Fitting a minibinder to a charged helical face of a RidA family protein

How can a small helical protein grip a surface crowded with charges? This site on a RidA family protein mixes arginines with acidic side chains and a few hydrophobic ones. Each group a binder covers gives up water and needs a suitable partner in exchange. Every verdict on binding here comes from a prediction, and the structures too are computed rather than measured.

The target sequence: MTAQESGRNDPEDSPQIVQTSDAPEPVGPYSQAVMSGDLIFCSGQLGIDPVSGAIVQGDVADQARRALRNLSEILEASGSRVANVLKVTVYVRNIKDFALVNQVYADFFGEYRPSRSVVEVSGLPKNALIEIDLIAKR

The starting binder, 75 residues long: SKFDKYLKLPKPDLEKMNIEELRELSAELDNALWAVLNDDDYDSPEGKAVIKKLKGRLRATEVELKKKYKEAAQQ

Computed backbone of the complex, before any changes:
Amino acid sequence: MTAQESGRNDPEDSPQIVQTSDAPEPVGPYSQAVMSGDLIFCSGQLGIDPVSGAIVQGDVADQARRALRNLSEILEASGSRVANVLKVTVYVRNIKDFALVNQVYADFFGEYRPSRSVVEVSGLPKNALIEIDLIAKR
Amino acid sequence: SKFDKYLKLPKPDLEKMNIEELRELSAELDNALWAVLNDDDYDSPEGKAVIKKLKGRLRATEVELKKKYKEAAQQ
């Protein structure tokens, strides 16, 4: 067999790191997203203003809106878009907030309905009310 | 262009708006941005131009909203 079977493939077969200054700088040992082939794996986003590095003021809806905007910047930097999102995971501190989050979420995706999980968690970084991650294709 | 309606959104004096008005404007601008991003022509020259303008307005609104929260916390 050829060089492809030996693992000496095109360098573009290796995972690609995504980064953009239009989304919050990672505060730990992770990337904003990693691409492998056509798949894009976005790290969870908090409702953080990329300029200040602080969670936005307001309620869970404000944080959800900012988190989704951060994800849209990462999708754009990955050469993808909202319509190419495949799976979303929503982490909330309080499941009672789901109705408010769902309104913002629906505006973000429009008529598109990617697969989704929603879970209540006992804690999030920076005492955030919400974190959202997603997997998309190019 | 089909995106011209998003360019017609009024540009109010942000300094005269209260926190709730600024939050509502921010949500309206986000919804407009997301509508363009969900359109198949998002990457046309016209789509890109509208996206850039909406992002600029969102940033300005966020800056003013942050000022208003800071002022409220000091009272």

The binder's second helix lies along the target's R65, D107 and F108, and the loop after it meets the target's R81. Its third helix faces the target's R66, R69, E73 and E76. Each candidate is made from the current lead, initially this starting binder, and compared with it. Replacements always refer to binder positions.

1. Q: Which direction does the predicted affinity move with E to I at position 62? A: Sharply downward. In the binder's third helix, E62 forms salt bridges with the target's R66 and R69. Isoleucine offers these arginines neither charge nor hydrogen bonds, which may explain why the candidate cannot be placed reliably on the target. The lead stays.

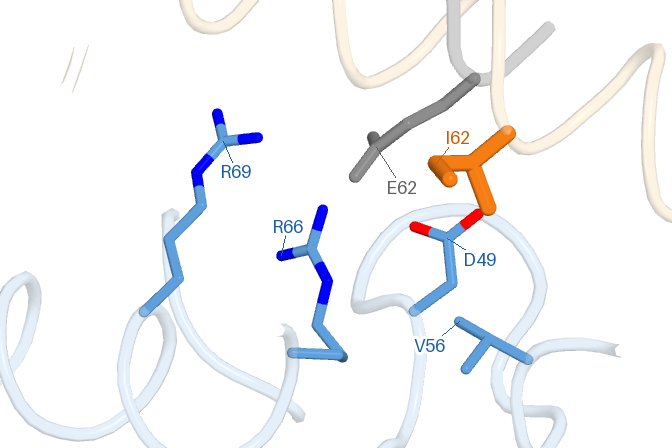
E to I at position 62 near the target's R66 and R69, with the old side chain gray, the new one orange and target residues blue. The close-ups each come from a single predicted structure, whose polar contacts are dashed; the text follows the consensus of the predictions, so the two can differ.

2. Q: Is the interaction likely to be reinforced by E to Q at position 62 with K to V at position 66? A: No, likely left as is. The binder's Q62 gives up the salt bridges and only grazes the target's V56, R66 and R69. Further along the third helix, lysine brushes the target's D49 and S52, and valine just D49. Glutamine's similar length and polarity may make it tolerable, or the valine may offset a loss. Neither is kept.

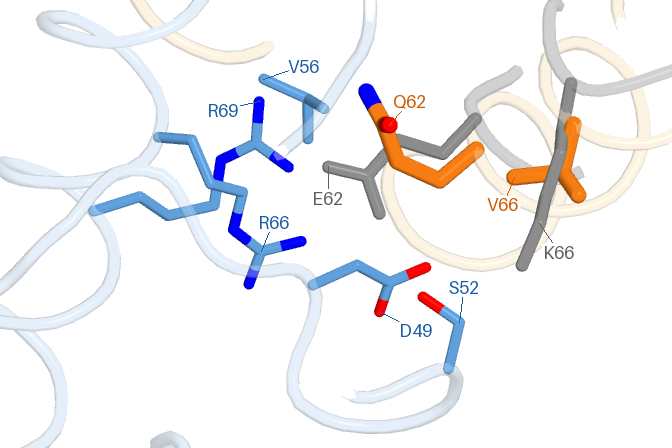
E to Q at position 62 and K to V at position 66, with the target's D49, R66 and R69.

3. Q: Should W to I at position 34 with R to Q at position 59 be considered a gain-of-binding variant? A: No, it is predicted to lose binding heavily. From the second helix, the binder's W34 rests against the target's R65, V104, D107 and F108, whereas the smaller isoleucine reaches only F108. In the third helix, glutamine loses the arginine's salt bridge to the target's D49 and finds no lasting partner. The binder's D30 and N31 also lose their polar bonds to the target's R65. Either replacement could be responsible, and both are dropped.

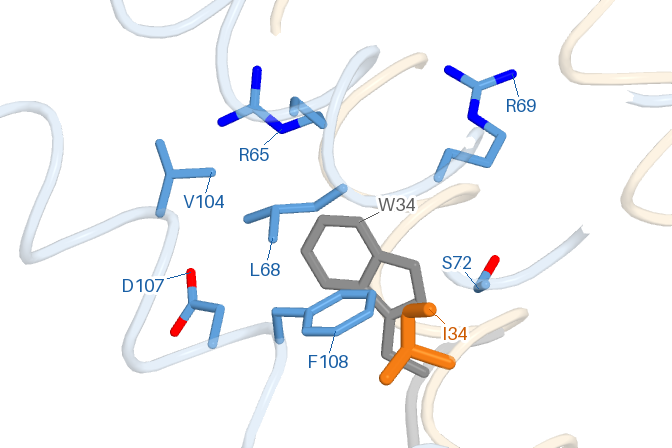
W to I at position 34, with the target's R65, V104, D107 and F108.

4. Q: If N to Y at position 31 and D to E at position 40 were made, would you expect a stronger or weaker binder? A: Much weaker, by prediction. In the second helix, the binder's N31 hydrogen-bonds to the target's R65 and lies against D107, while the binder's loop residue D40 pairs with the target's R81. The candidate has no dependable bound arrangement. Tyrosine may be too bulky, or glutamate's extra length may misplace the charge. The lead is unchanged.

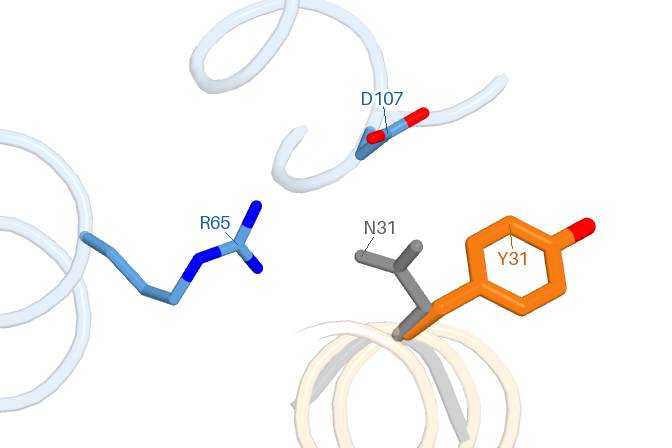
N to Y at position 31, laid onto the earlier design's pose, with the target's R65 and D107.

5. Q: Do D to S at position 39 and K to L at position 55 make this a weaker binder? A: Yes, far weaker in the model. The binder's loop residue D39 makes a backbone hydrogen bond with the target's R81, and its third-helix K55 bridges to the target's E73 and E76. The candidate's placement becomes uncertain. Leucine leaves those glutamates without their positive partner, a plausible cost, though serine may contribute too. Neither is adopted.

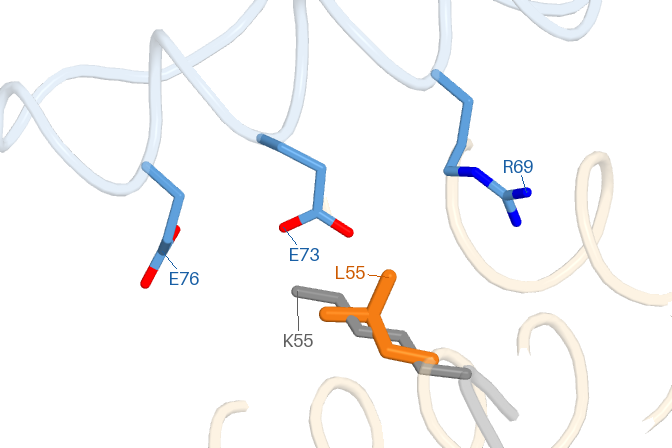
K to L at position 55, with the target's R69, E73 and E76.

6. Q: Does E to W at position 62 reduce the predicted affinity? A: Yes, greatly. The glutamate's salt bridges to the target's R66 and R69 are removed, and no convincing complex emerges. An aromatic ring can stack against arginine, but tryptophan seems a poor substitute here for a slender polar side chain. The glutamate remains.

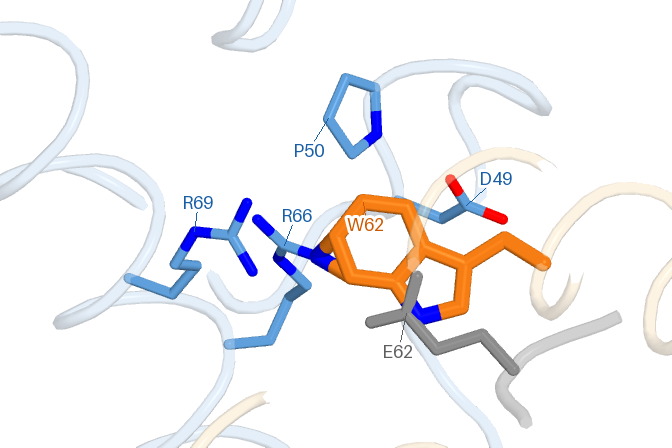
E to W at position 62, with the target's D49, P50, R66 and R69.

7. Q: Which way does the computed affinity move with R to K at position 23? A: Downward. The binder's R23, in the second helix, forms salt bridges with the target's D59 and D62, but lysine keeps only D62. The charge is the same, so arginine's longer reach and broad tip probably let it span both acids. Arginine stays.

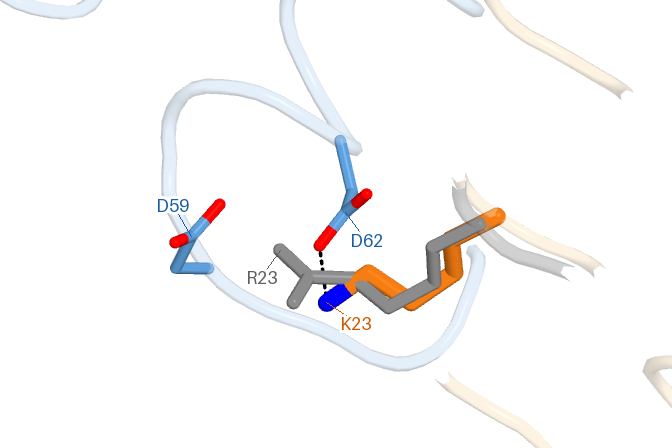
R to K at position 23, with the target's D59 and D62.

8. Q: Is the interaction likely to be reinforced by W to F at position 34? A: Yes, likely reinforced. Phenylalanine keeps the tryptophan's contacts with the target's R65, D107 and F108 but no longer reaches V104. The binder's D30 also loses its salt bridge to the target's R65, and its N31 the hydrogen bond there. The smaller ring may seat more easily, but the contacts do not explain the gain. This candidate becomes the current lead.

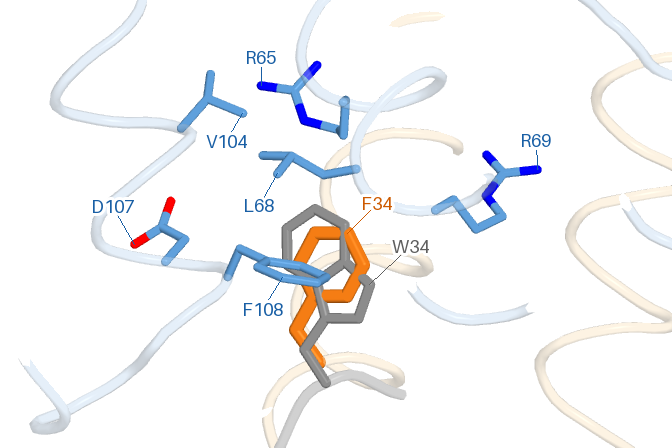
W to F at position 34, with the target's R65, V104, D107 and F108.

9. Q: Should A to V at position 27 with F to L at position 34 count as a gain-of-binding variant? A: No, the predicted loss is large. In the second helix, the binder's A27 sits snugly against the target's R65, which valine hardly meets. Leucine keeps the target's F108 but loses R65 and D107. The binder's N31, N38 and D40 also lose contacts, with the target's D107, F108 backbone and R81 respectively. Added bulk at position 27 or the missing ring could be unseating the helix. Both are discarded.

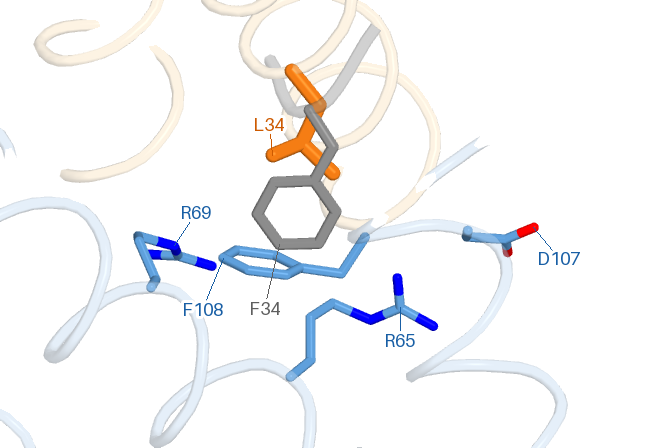
F to L at position 34, with the target's R65, D107 and F108.

10. Q: With L to I at position 37, would you call the result a stronger or weaker binder? A: Weaker, as modelled. Late in the binder's second helix, both residues make a backbone hydrogen bond with the target's R81. Isoleucine adds contact with the target's V82, but the binder's F34 comes away from the target's R65. Branching next to the backbone may shift the helix, so a new contact need not be a net gain. Leucine stays.

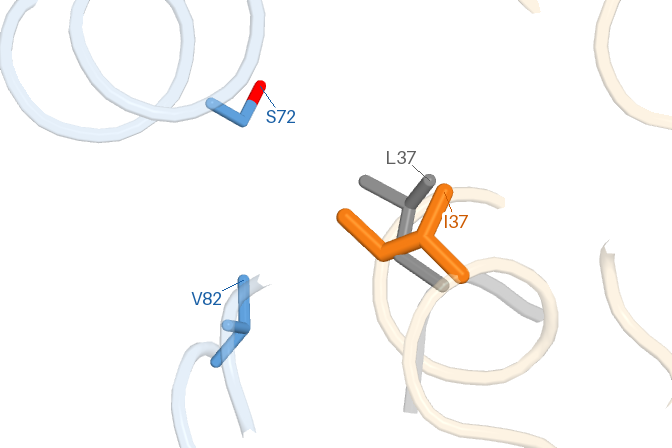
L to I at position 37, with the target's S72 and V82.

11. Q: Does F to Y at position 34 make this a weaker binder? A: Yes, it is predicted to be weaker. Tyrosine hydrogen-bonds to the backbone of the target's R69 and still touches F108, but loses the phenylalanine's contacts with R65 and D107. The binder's D40 also parts from the target's R81. Satisfying the hydroxyl may draw the ring out of its seat. Phenylalanine is retained.

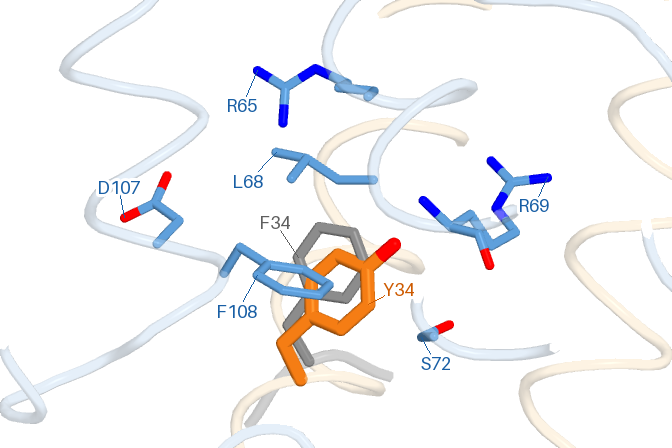
F to Y at position 34, with the target's R65, R69, D107 and F108.

12. Q: Does E to N at position 62 reduce the expected affinity? A: Yes, steeply. In the current lead, the binder's E62 lies along the target's R66 and bridges to R66 and R69, despite the like charge of the target's D49 nearby. Asparagine merely skims R69, and the binder's F34 loses the target's R65. Polarity alone seems insufficient when the side chain is both neutral and shorter. The lead holds.

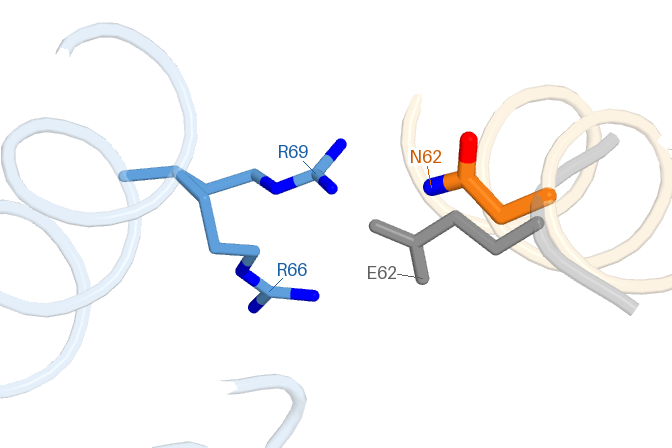
E to N at position 62, with the target's R66 and R69.

13. Q: Which direction does the predicted affinity move with R to P at position 59 and E to Q at position 62? A: Far downward. In this lead, the binder's R59 only brushes the target's V51, while its E62 holds the target's R66 and R69. The candidate has no trustworthy bound position. Proline lacks the backbone hydrogen that a helix needs and may distort the third helix. Glutamine was tolerated in candidate 2, which casts suspicion on proline without isolating it. Neither is kept.

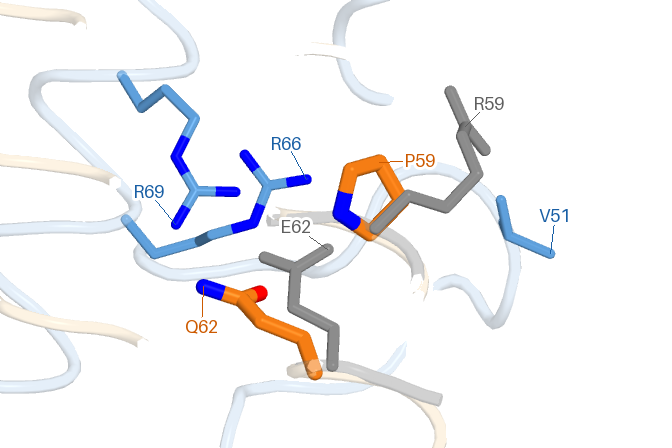
R to P at position 59 and E to Q at position 62, laid onto the earlier design's pose, with the target's V51, R66 and R69.

14. Q: Is the interaction likely to be reinforced by N to T at position 31 with K to I at position 66? A: Yes, the prediction improves. Where the binder's N31 simply rests against the target's D107, threonine makes a hydrogen bond, a good use of a compact hydroxyl side chain. Position 66 stays peripheral, trading a light touch on the target's S52 for one on D49. The binder's F34 loses the target's R65. The new bond is a plausible cause, but neither replacement is tested alone. Both enter the current lead.

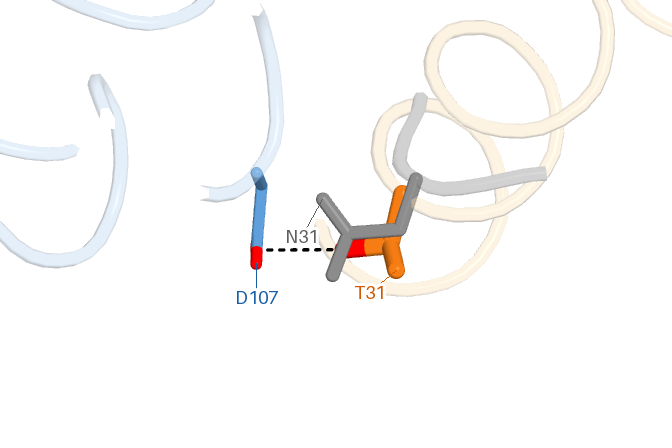
N to T at position 31, with the target's D107.

15. Q: Should Y to E at position 42 be considered a gain-of-binding variant? A: No, the predicted effect is about neutral. This binder loop position exchanges a ring resting on the target's R81 for a salt bridge to it. The binder's F34 regains the target's R65 and its N38 bonds to the target's D107 backbone, but its L37 loses the backbone bond with the target's R81. These changes may cancel. Tyrosine stays.

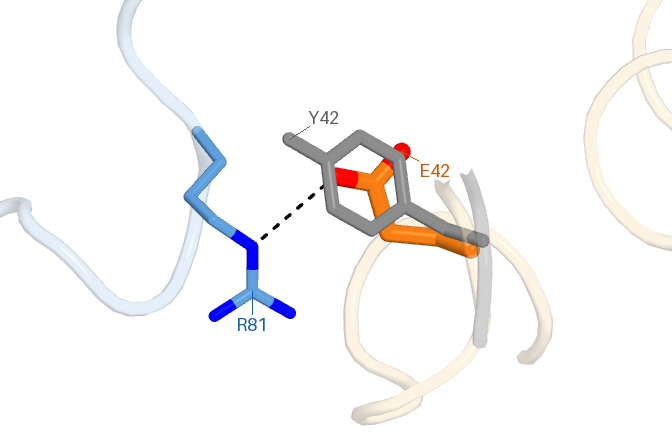
Y to E at position 42, with the target's R81.

16. Q: If D to E at position 39 were made, would you expect a stronger or weaker binder? A: Neither; the prediction is comparable to before. Both loop residues hydrogen-bond to the target's R81 through the backbone, so side-chain length probably matters little. The binder's F34 picks up the target's R69, while its N38 leaves the target's F109. The lead keeps aspartate.

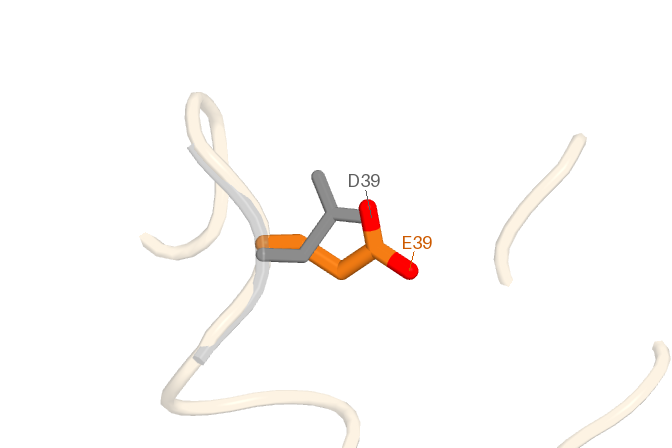
D to E at position 39, with no target residue close enough to be drawn.

17. Q: Does R to K at position 59 make this a weaker binder? A: Yes, weaker by prediction. In the current lead, the binder's R59 bridges to the target's D49 and lies against V51, although the target's positive R66 is close. Lysine holds no consistent contact, and a new one between the binder's F34 and the target's R69 does not compensate. Arginine's reach and flat tip seem to matter beyond its charge, and it stays.

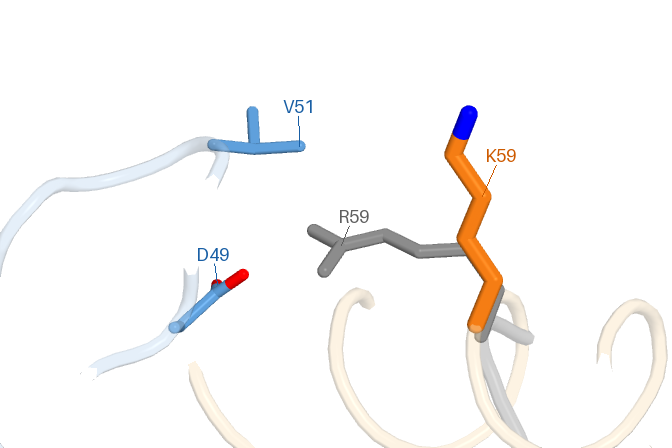
R to K at position 59, with the target's D49 and V51.

18. Q: Does F to W at position 34 reduce the predicted affinity? A: No, it leaves it about as is. Tryptophan adds the target's R65 and V104 to the phenylalanine's D107 and F108, and the binder's T31 settles against the target's D107. However, the binder's L33 and N38 lose the target's R69 and F109 respectively. Phenylalanine's advantage in candidate 8 thus seems to depend on the surrounding residues. The lead keeps phenylalanine.

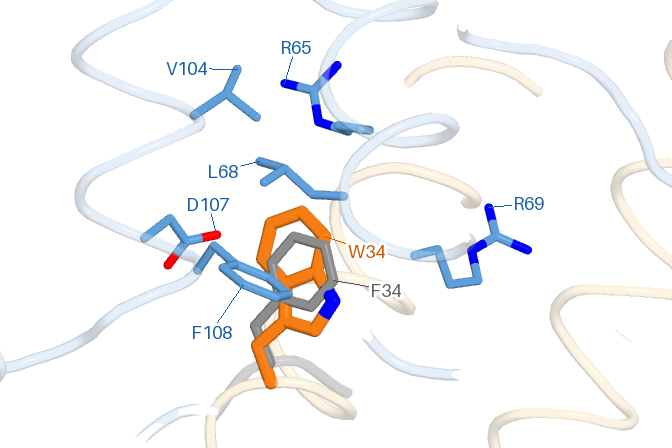
F to W at position 34, with the target's R65, V104, D107 and F108.

19. Q: Which direction does the modelled affinity move with L to K at position 58? A: Strongly downward. From the third helix, the binder's L58 nestles against the target's R69. Lysine still touches that arginine but brings a like charge beside it, and the binder's L33 loses its own contact there. Repulsion is the likely cost. Leucine remains.

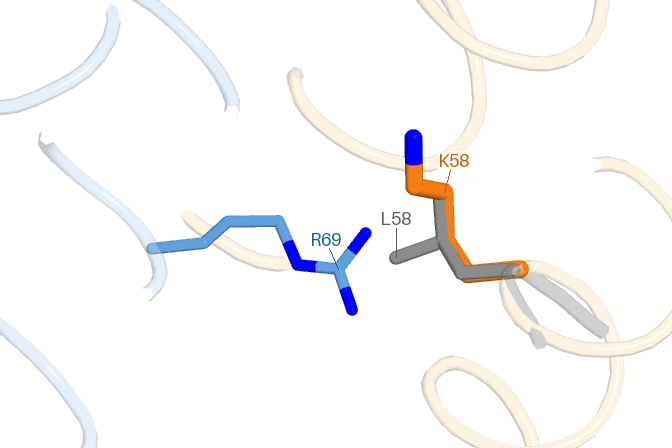
L to K at position 58, with the target's R69.

The best design overall is candidate 14, carrying N to T at position 31, W to F at position 34 and K to I at position 66. Its interface is modelled with confidence, and it is predicted to bind better than the starting binder.

The final sequence: SKFDKYLKLPKPDLEKMNIEELRELSAELDTALFAVLNDDDYDSPEGKAVIKKLKGRLRATEVELIKKYKEAAQQ

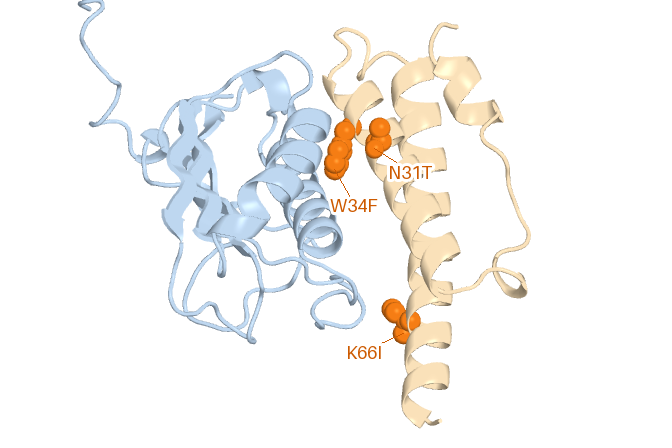
The whole final complex, with the target pale blue, the binder pale orange and the side chains that differ from the start as orange spheres.

What does this target want from a binder? On the second helix, the predictions favor phenylalanine or tryptophan at position 34, against the target's D107 and F108. They favor arginine at position 23 for the target's D59 and D62, and leucine at position 37. Threonine at position 31, bonded to the target's D107, is supported only together with isoleucine at position 66.

On the third helix, they favor glutamate at position 62 for the target's R66 and R69, leucine at position 58 against R69, and arginine at position 59 for the target's D49. Glutamine at position 62 is tolerated in one pairing. The binder's A27, D40 and K55 look worth keeping, though each is changed only alongside another replacement. The loop beside the target's R81 accepts glutamate at position 39 or 42.

The predictions argue against hydrophobic or short neutral side chains at position 62, positive charge at position 58, lysine at position 23 or 59, isoleucine at position 37 and tyrosine at position 34. With less certainty, they also discourage aliphatic residues at position 34 and proline in the third helix. Matching the target's charges appears to be only part of the task, since the favored side chains also have the reach and shape to meet their partners.